Target, a DinB-like domain-containing protein from Planctomycetota: MSDLLADLTHEYRRHKDLADKSLAGLSDEAFFASPGEAVNPPAIIVKHLAGNFHSRWTDFLTTDGEKPTRDRDAEFQITTADTRPHLMADWEAAWTVLFVTLSVLTEADMGKTVPIRGEAHTVRQALLRGLTHTVYHIGQILYAARILNAQGDWLTIKPGASRESRPGYFKKPT

Starting minibinder: SDEELVQEVLDLQDEIARLTGGKADVVRQFREMRKYLKTADVARSQKRTLKRLLKLARRRAAEQAAAQ

All structures and binding changes here are computed predictions, not experimental observations.

## Round 1

In the binder's second helix, D25 touches target T9 and R13, while Q29 hydrogen-bonds to target R13, E92 and T96. True or false: D25→E with Q29→R weakens predicted binding.

Result: True, greatly, and both swaps are dropped. No reliable bound structure emerges, so the cause is uncertain, though arginine may fit poorly in glutamine's hydrogen-bond network.

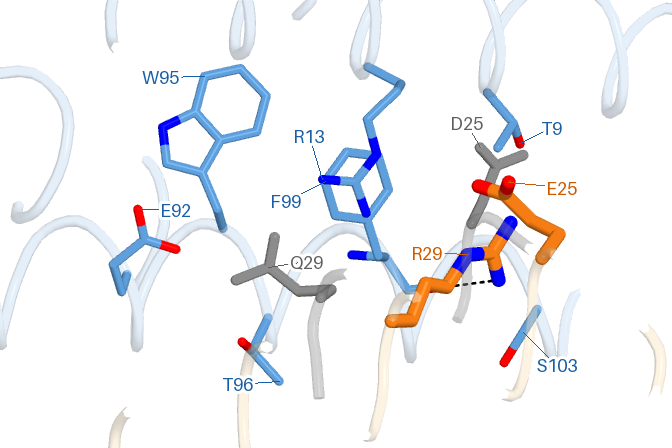
D25→E and Q29→R near target R13, E92 and T96, with old side chains gray, new ones orange and target residues blue. Here and below, any dashes link polar atoms that lie close in one sampled model; some don't hold up in repeat predictions, and the text doesn't count them.

## Round 2

Binder Q13 (first helix) and R31 (second) make no lasting target contact. Is Q13→M with R31→K predicted to be enhancing, neutral or detrimental?

Result: Enhancing, and this becomes the incumbent, the best design so far. M13 only grazes target T96, and K31 stays unengaged. Binder K23 gains a hydrogen bond to target S103's backbone, but the swapped residues' contacts explain little.

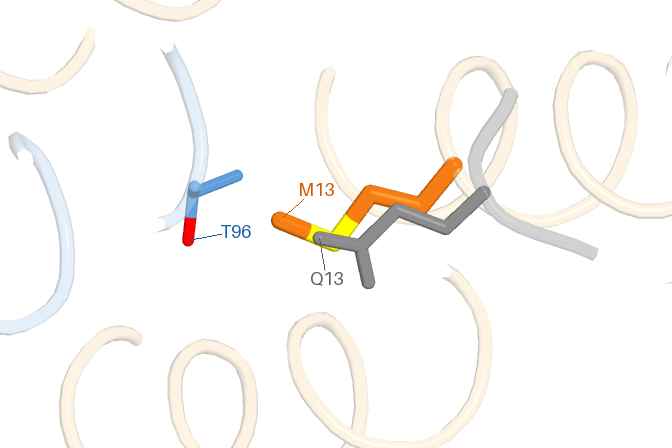
Q13→M near target T96.

## Round 3

Binder D25 touches target T9 and now forms a salt bridge with R13; binder E32 sits near the like-charged target E92. If the incumbent acquires D25→I and E32→K, which way does predicted binding move?

Result: Upward, and both swaps stay. I25 rests against target T9, R13 and F99. K32 touches target E92 and bridges to D20, despite the positive K16 nearby. Relieving acid-to-acid repulsion plausibly helps, though neither swap is tested alone.

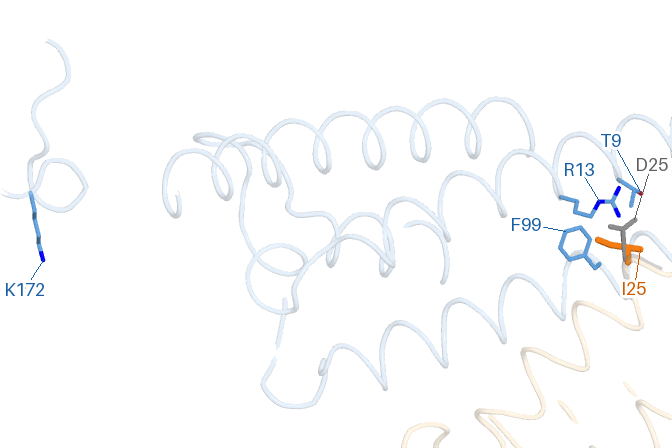
D25→I beside target T9, R13 and F99.

## Round 4

Q64, late in the binder's third helix, touches target V104 and T106 and hydrogen-bonds to V104's backbone. Can I order Q64→T without expecting to lose binding?

Result: No, predicted binding drops, so Q64 stays. Threonine keeps the hydrogen bond but loses the packing, probably because it is shorter.

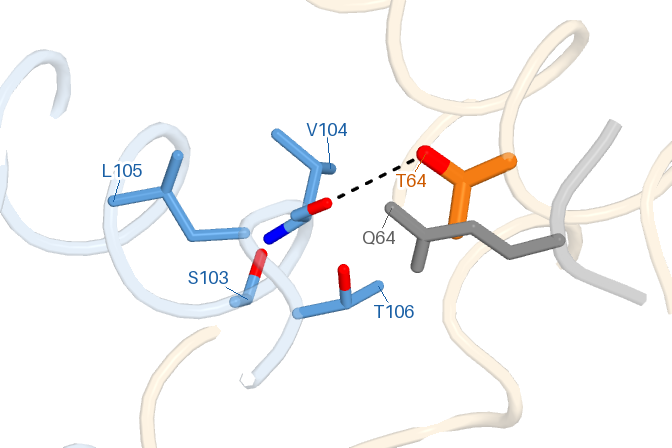
Q64→T beside target V104 and T106.

## Round 5

Y36, in the binder's second helix, lies against target M88, A89 and E92. How does Y36→W fare against the incumbent?

Result: Far worse in the prediction, so Y36 stays. Tryptophan keeps target M88 and A89 but trades E92 for P85, suggesting that the larger ring sits differently on this patch.

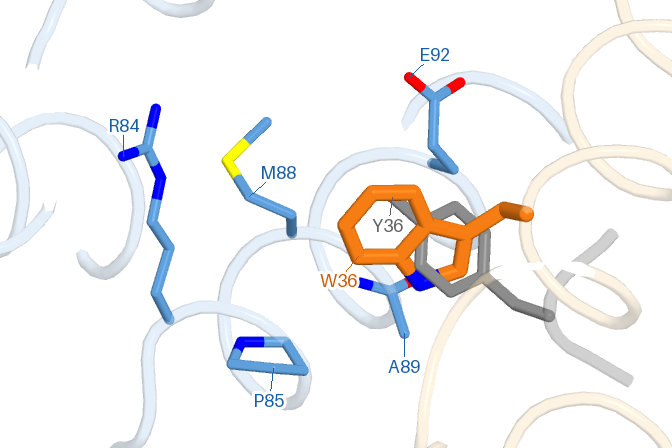
Y36→W among target P85, M88, A89 and E92.

## Round 6

In the binder's third helix, A57 brushes target V100 and V104, and A61 brushes V104. Is A57→E with A61→I tolerated without loss of predicted affinity?

Result: No, the predicted loss is large, and the alanines stay. No dependable complex emerges. Added bulk, or a charge against greasy valines, could be responsible.

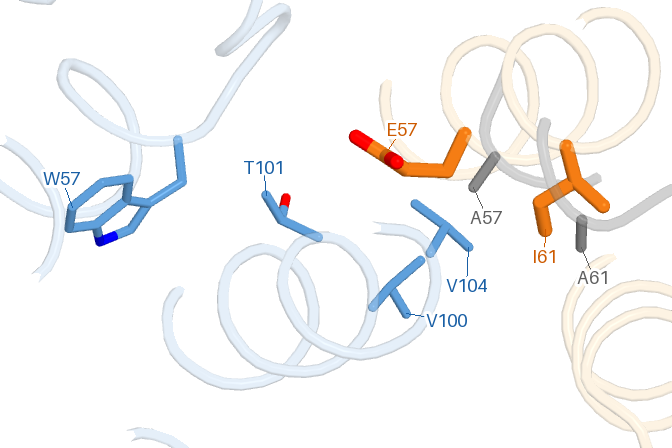
A57→E and A61→I near target V100 and V104.

## Round 7

Binder K32 pairs with target D20 and touches E92; binder L53, in the third helix, contacts target V97. True or false: K32→R with L53→W weakens predicted binding.

Result: True, and the incumbent stands. R32 adds a salt bridge to target E92, and W53 also reaches target T58 and V100, but binder Q64 loses its hydrogen bond. The bulky ring may displace the helix, though either swap could be at fault.

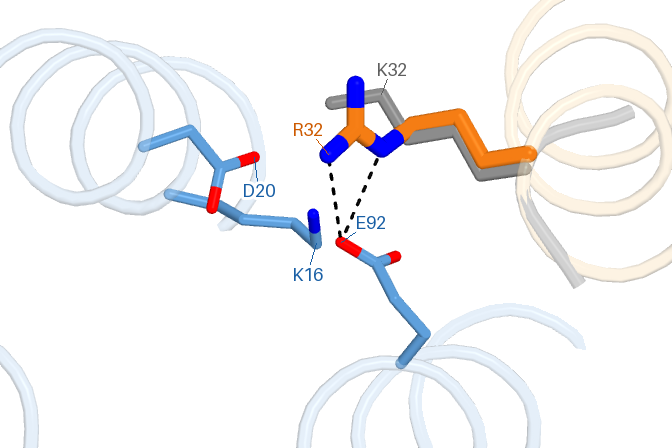
K32→R beside target K16, D20 and E92.

## Round 8

Binder F30 rests on target T96 and V100, and binder Y36 on target M88, A89 and E92. Is F30→S with Y36→L predicted to be enhancing, neutral or detrimental?

Result: Strongly detrimental, and neither is kept. S30 makes no lasting contact, L36 loses target E92, and the binder shifts. Removing both rings probably strips away too much packing surface.

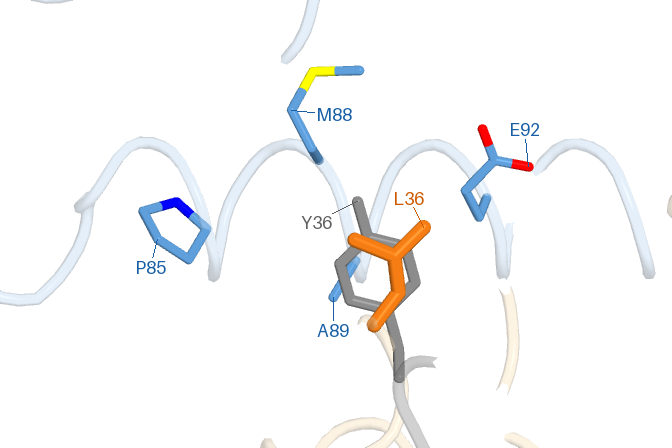
Y36→L beside target M88, A89 and E92.

## Round 9

Binder I25 touches target T9, R13 and F99; binder Q29 hydrogen-bonds to target E92 and T96. With I25→V and Q29→F, where would predicted binding go?

Result: Sharply downward, so both are discarded. The binder docks differently, with V25 on target H54 and F29 on target T58, V97 and V100. Phenylalanine cannot supply glutamine's hydrogen bonds, which may anchor the original placement.

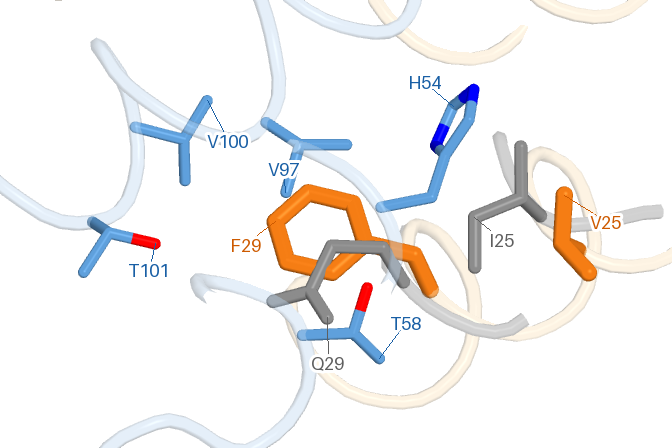
I25→V and Q29→F near target H54, T58, V97 and V100, with the old binder laid onto the new pose.

## Round 10

Binder Q29 hydrogen-bonds to target E92 and T96, while R60, in the binder's third helix, leans on target V104. Can I order Q29→H with R60→A and expect binding to hold?

Result: No, predicted binding falls steeply, and the incumbent remains. The binder again docks differently: H29 hydrogen-bonds to target H54 and T58, and A60 skims target K16 and E92. Even a polar ring may be a poor substitute for glutamine, although losing R60 could also matter.

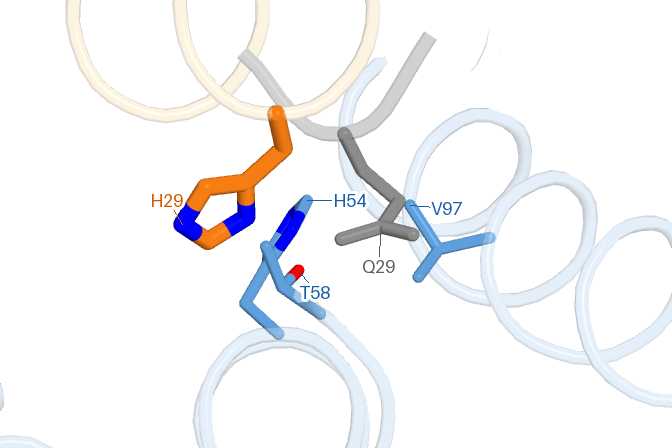
Q29→H near target H54 and T58, with the old binder laid onto the new pose.

## Round 11

Q46, in the binder's third helix, hydrogen-bonds to target D90. How does Q46→Y compare with the incumbent?

Result: It fares far better in the prediction and becomes the incumbent. Tyrosine covers target A89 and A93 and hydrogen-bonds to A89's backbone. The small alanines likely leave room for a flat ring with a polar tip.

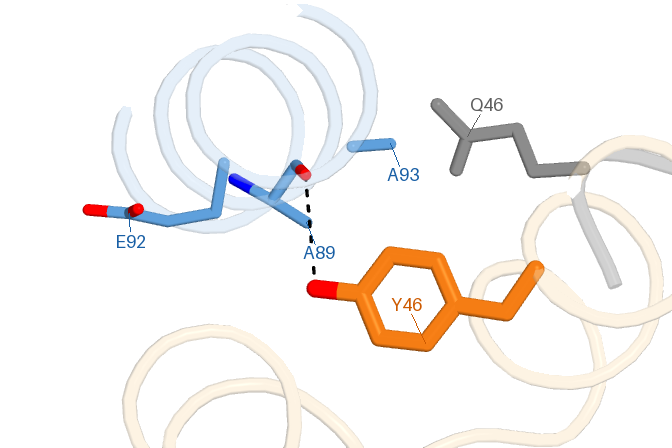
Q46→Y beside target A89 and A93, with the old binder laid onto the new pose.

## Round 12

Binder M33, in the second helix, touches target E92, A93 and T96; binder L53 now touches target T96, V97 and V100. Does predicted affinity survive M33→I with L53→F?

Result: No, it falls heavily, and both are rejected. I33 keeps only target E92, and F53 loses target T96. Branched isoleucine may lack methionine's reach, and the ring may fit less snugly than leucine.

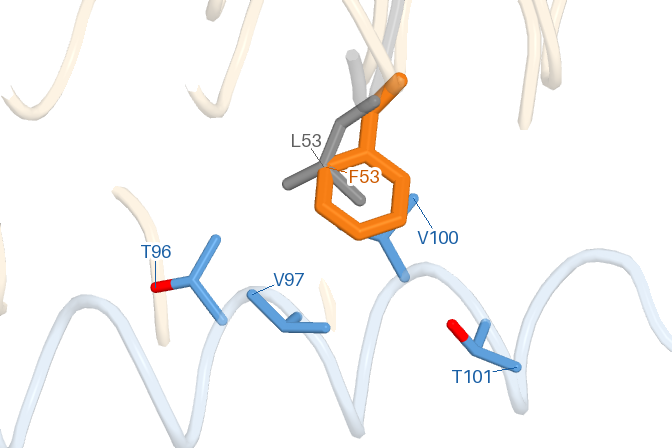
L53→F beside target T96, V97 and V100.

## Round 13

Binder Y36 lies on target M88, A89 and E92; binder R52, in the third helix, touches target T58 and pairs with D59. True or false: Y36→F with R52→L weakens predicted binding.

Result: False; it barely shifts, and the incumbent is retained. F36 keeps tyrosine's contacts and adds target P85, while L52 only brushes target T58 and D59. The hydroxyl and salt bridge both look dispensable, unless the swaps offset each other.

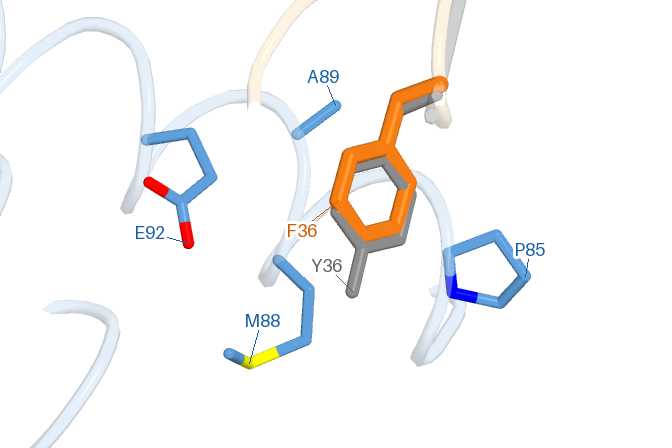
Y36→F among target P85, M88, A89 and E92.

## Round 14

T20, in the binder's first helix, grazes target V100, S103 and V104; binder I25 touches target R13 and F99. Is T20→V with I25→D predicted to be enhancing, neutral or detrimental?

Result: Neutral, so neither is adopted. V20 remains peripheral, while D25 touches target F99 and restores the salt bridge with R13. Charge pairing apparently can stand in for greasy packing here, hinting that round 3 owed more to E32→K.

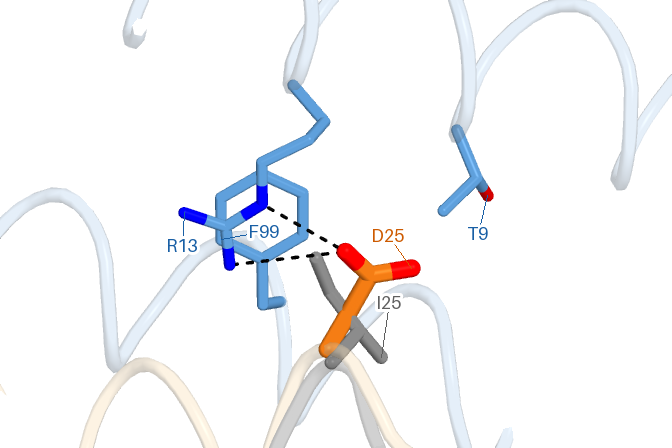
I25→D beside target R13 and F99.

## Round 15

Binder F30 contacts target T96, and binder L53 contacts target T96, V97 and V100. If the incumbent takes on F30→L and L53→I, which way does predicted binding move?

Result: It stays about flat, and the incumbent is unchanged. L30 only skims target T96, but I53 preserves leucine's contacts, probably because it is similarly sized and nonpolar.

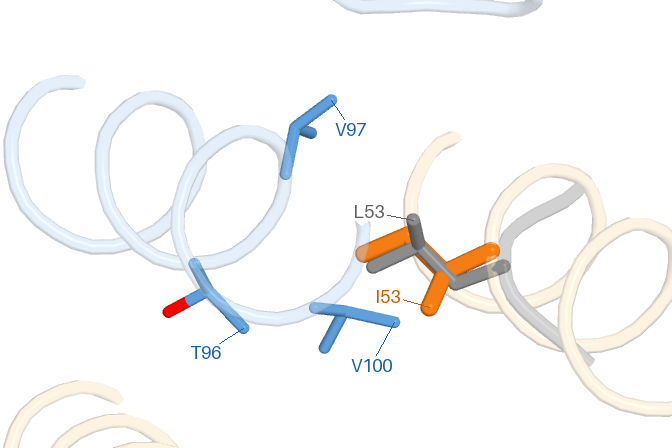
L53→I beside target T96, V97 and V100.

## What the target wants

The best design comes from round 11. It carries Q13→M, D25→I, R31→K, E32→K and Q46→Y, and is predicted to bind far better than the start.

Final sequence: SDEELVQEVLDLMDEIARLTGGKAIVVRQFKKMRKYLKTADVARSYKRTLKRLLKLARRRAAEQAAAQ

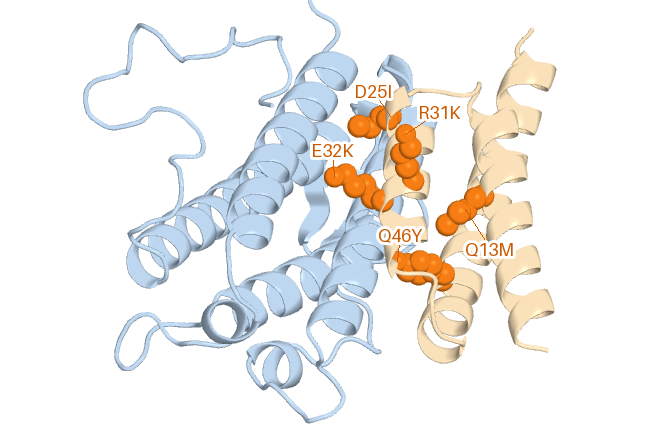
The final complex, with the target pale blue, the binder pale orange and side chains that differ from the start as orange spheres.

The predictions favor a binder that covers the target helix running from M88 to V104. At the center, they favor binder Q29, hydrogen-bonded to target E92 and T96, flanked by M33 and a positive K32 facing E92. Target A89 and A93 suit tyrosine at binder position 46, the only gain traced to a single swap. Binder position 36 suits tyrosine or phenylalanine against target M88, and position 53 suits leucine or isoleucine against target V97 and V100. Position 25 accepts isoleucine or aspartate beside target R13, while the long binder side chains R60 and Q64 are worth keeping near target V104.

The predictions disfavor tryptophan at binder position 36 and threonine at 64. With less certainty, since these swaps come in pairs, they also argue against replacing Q29 or M33, putting rings at 53, enlarging A57 and A61, or removing the rings at 30 and 36 together.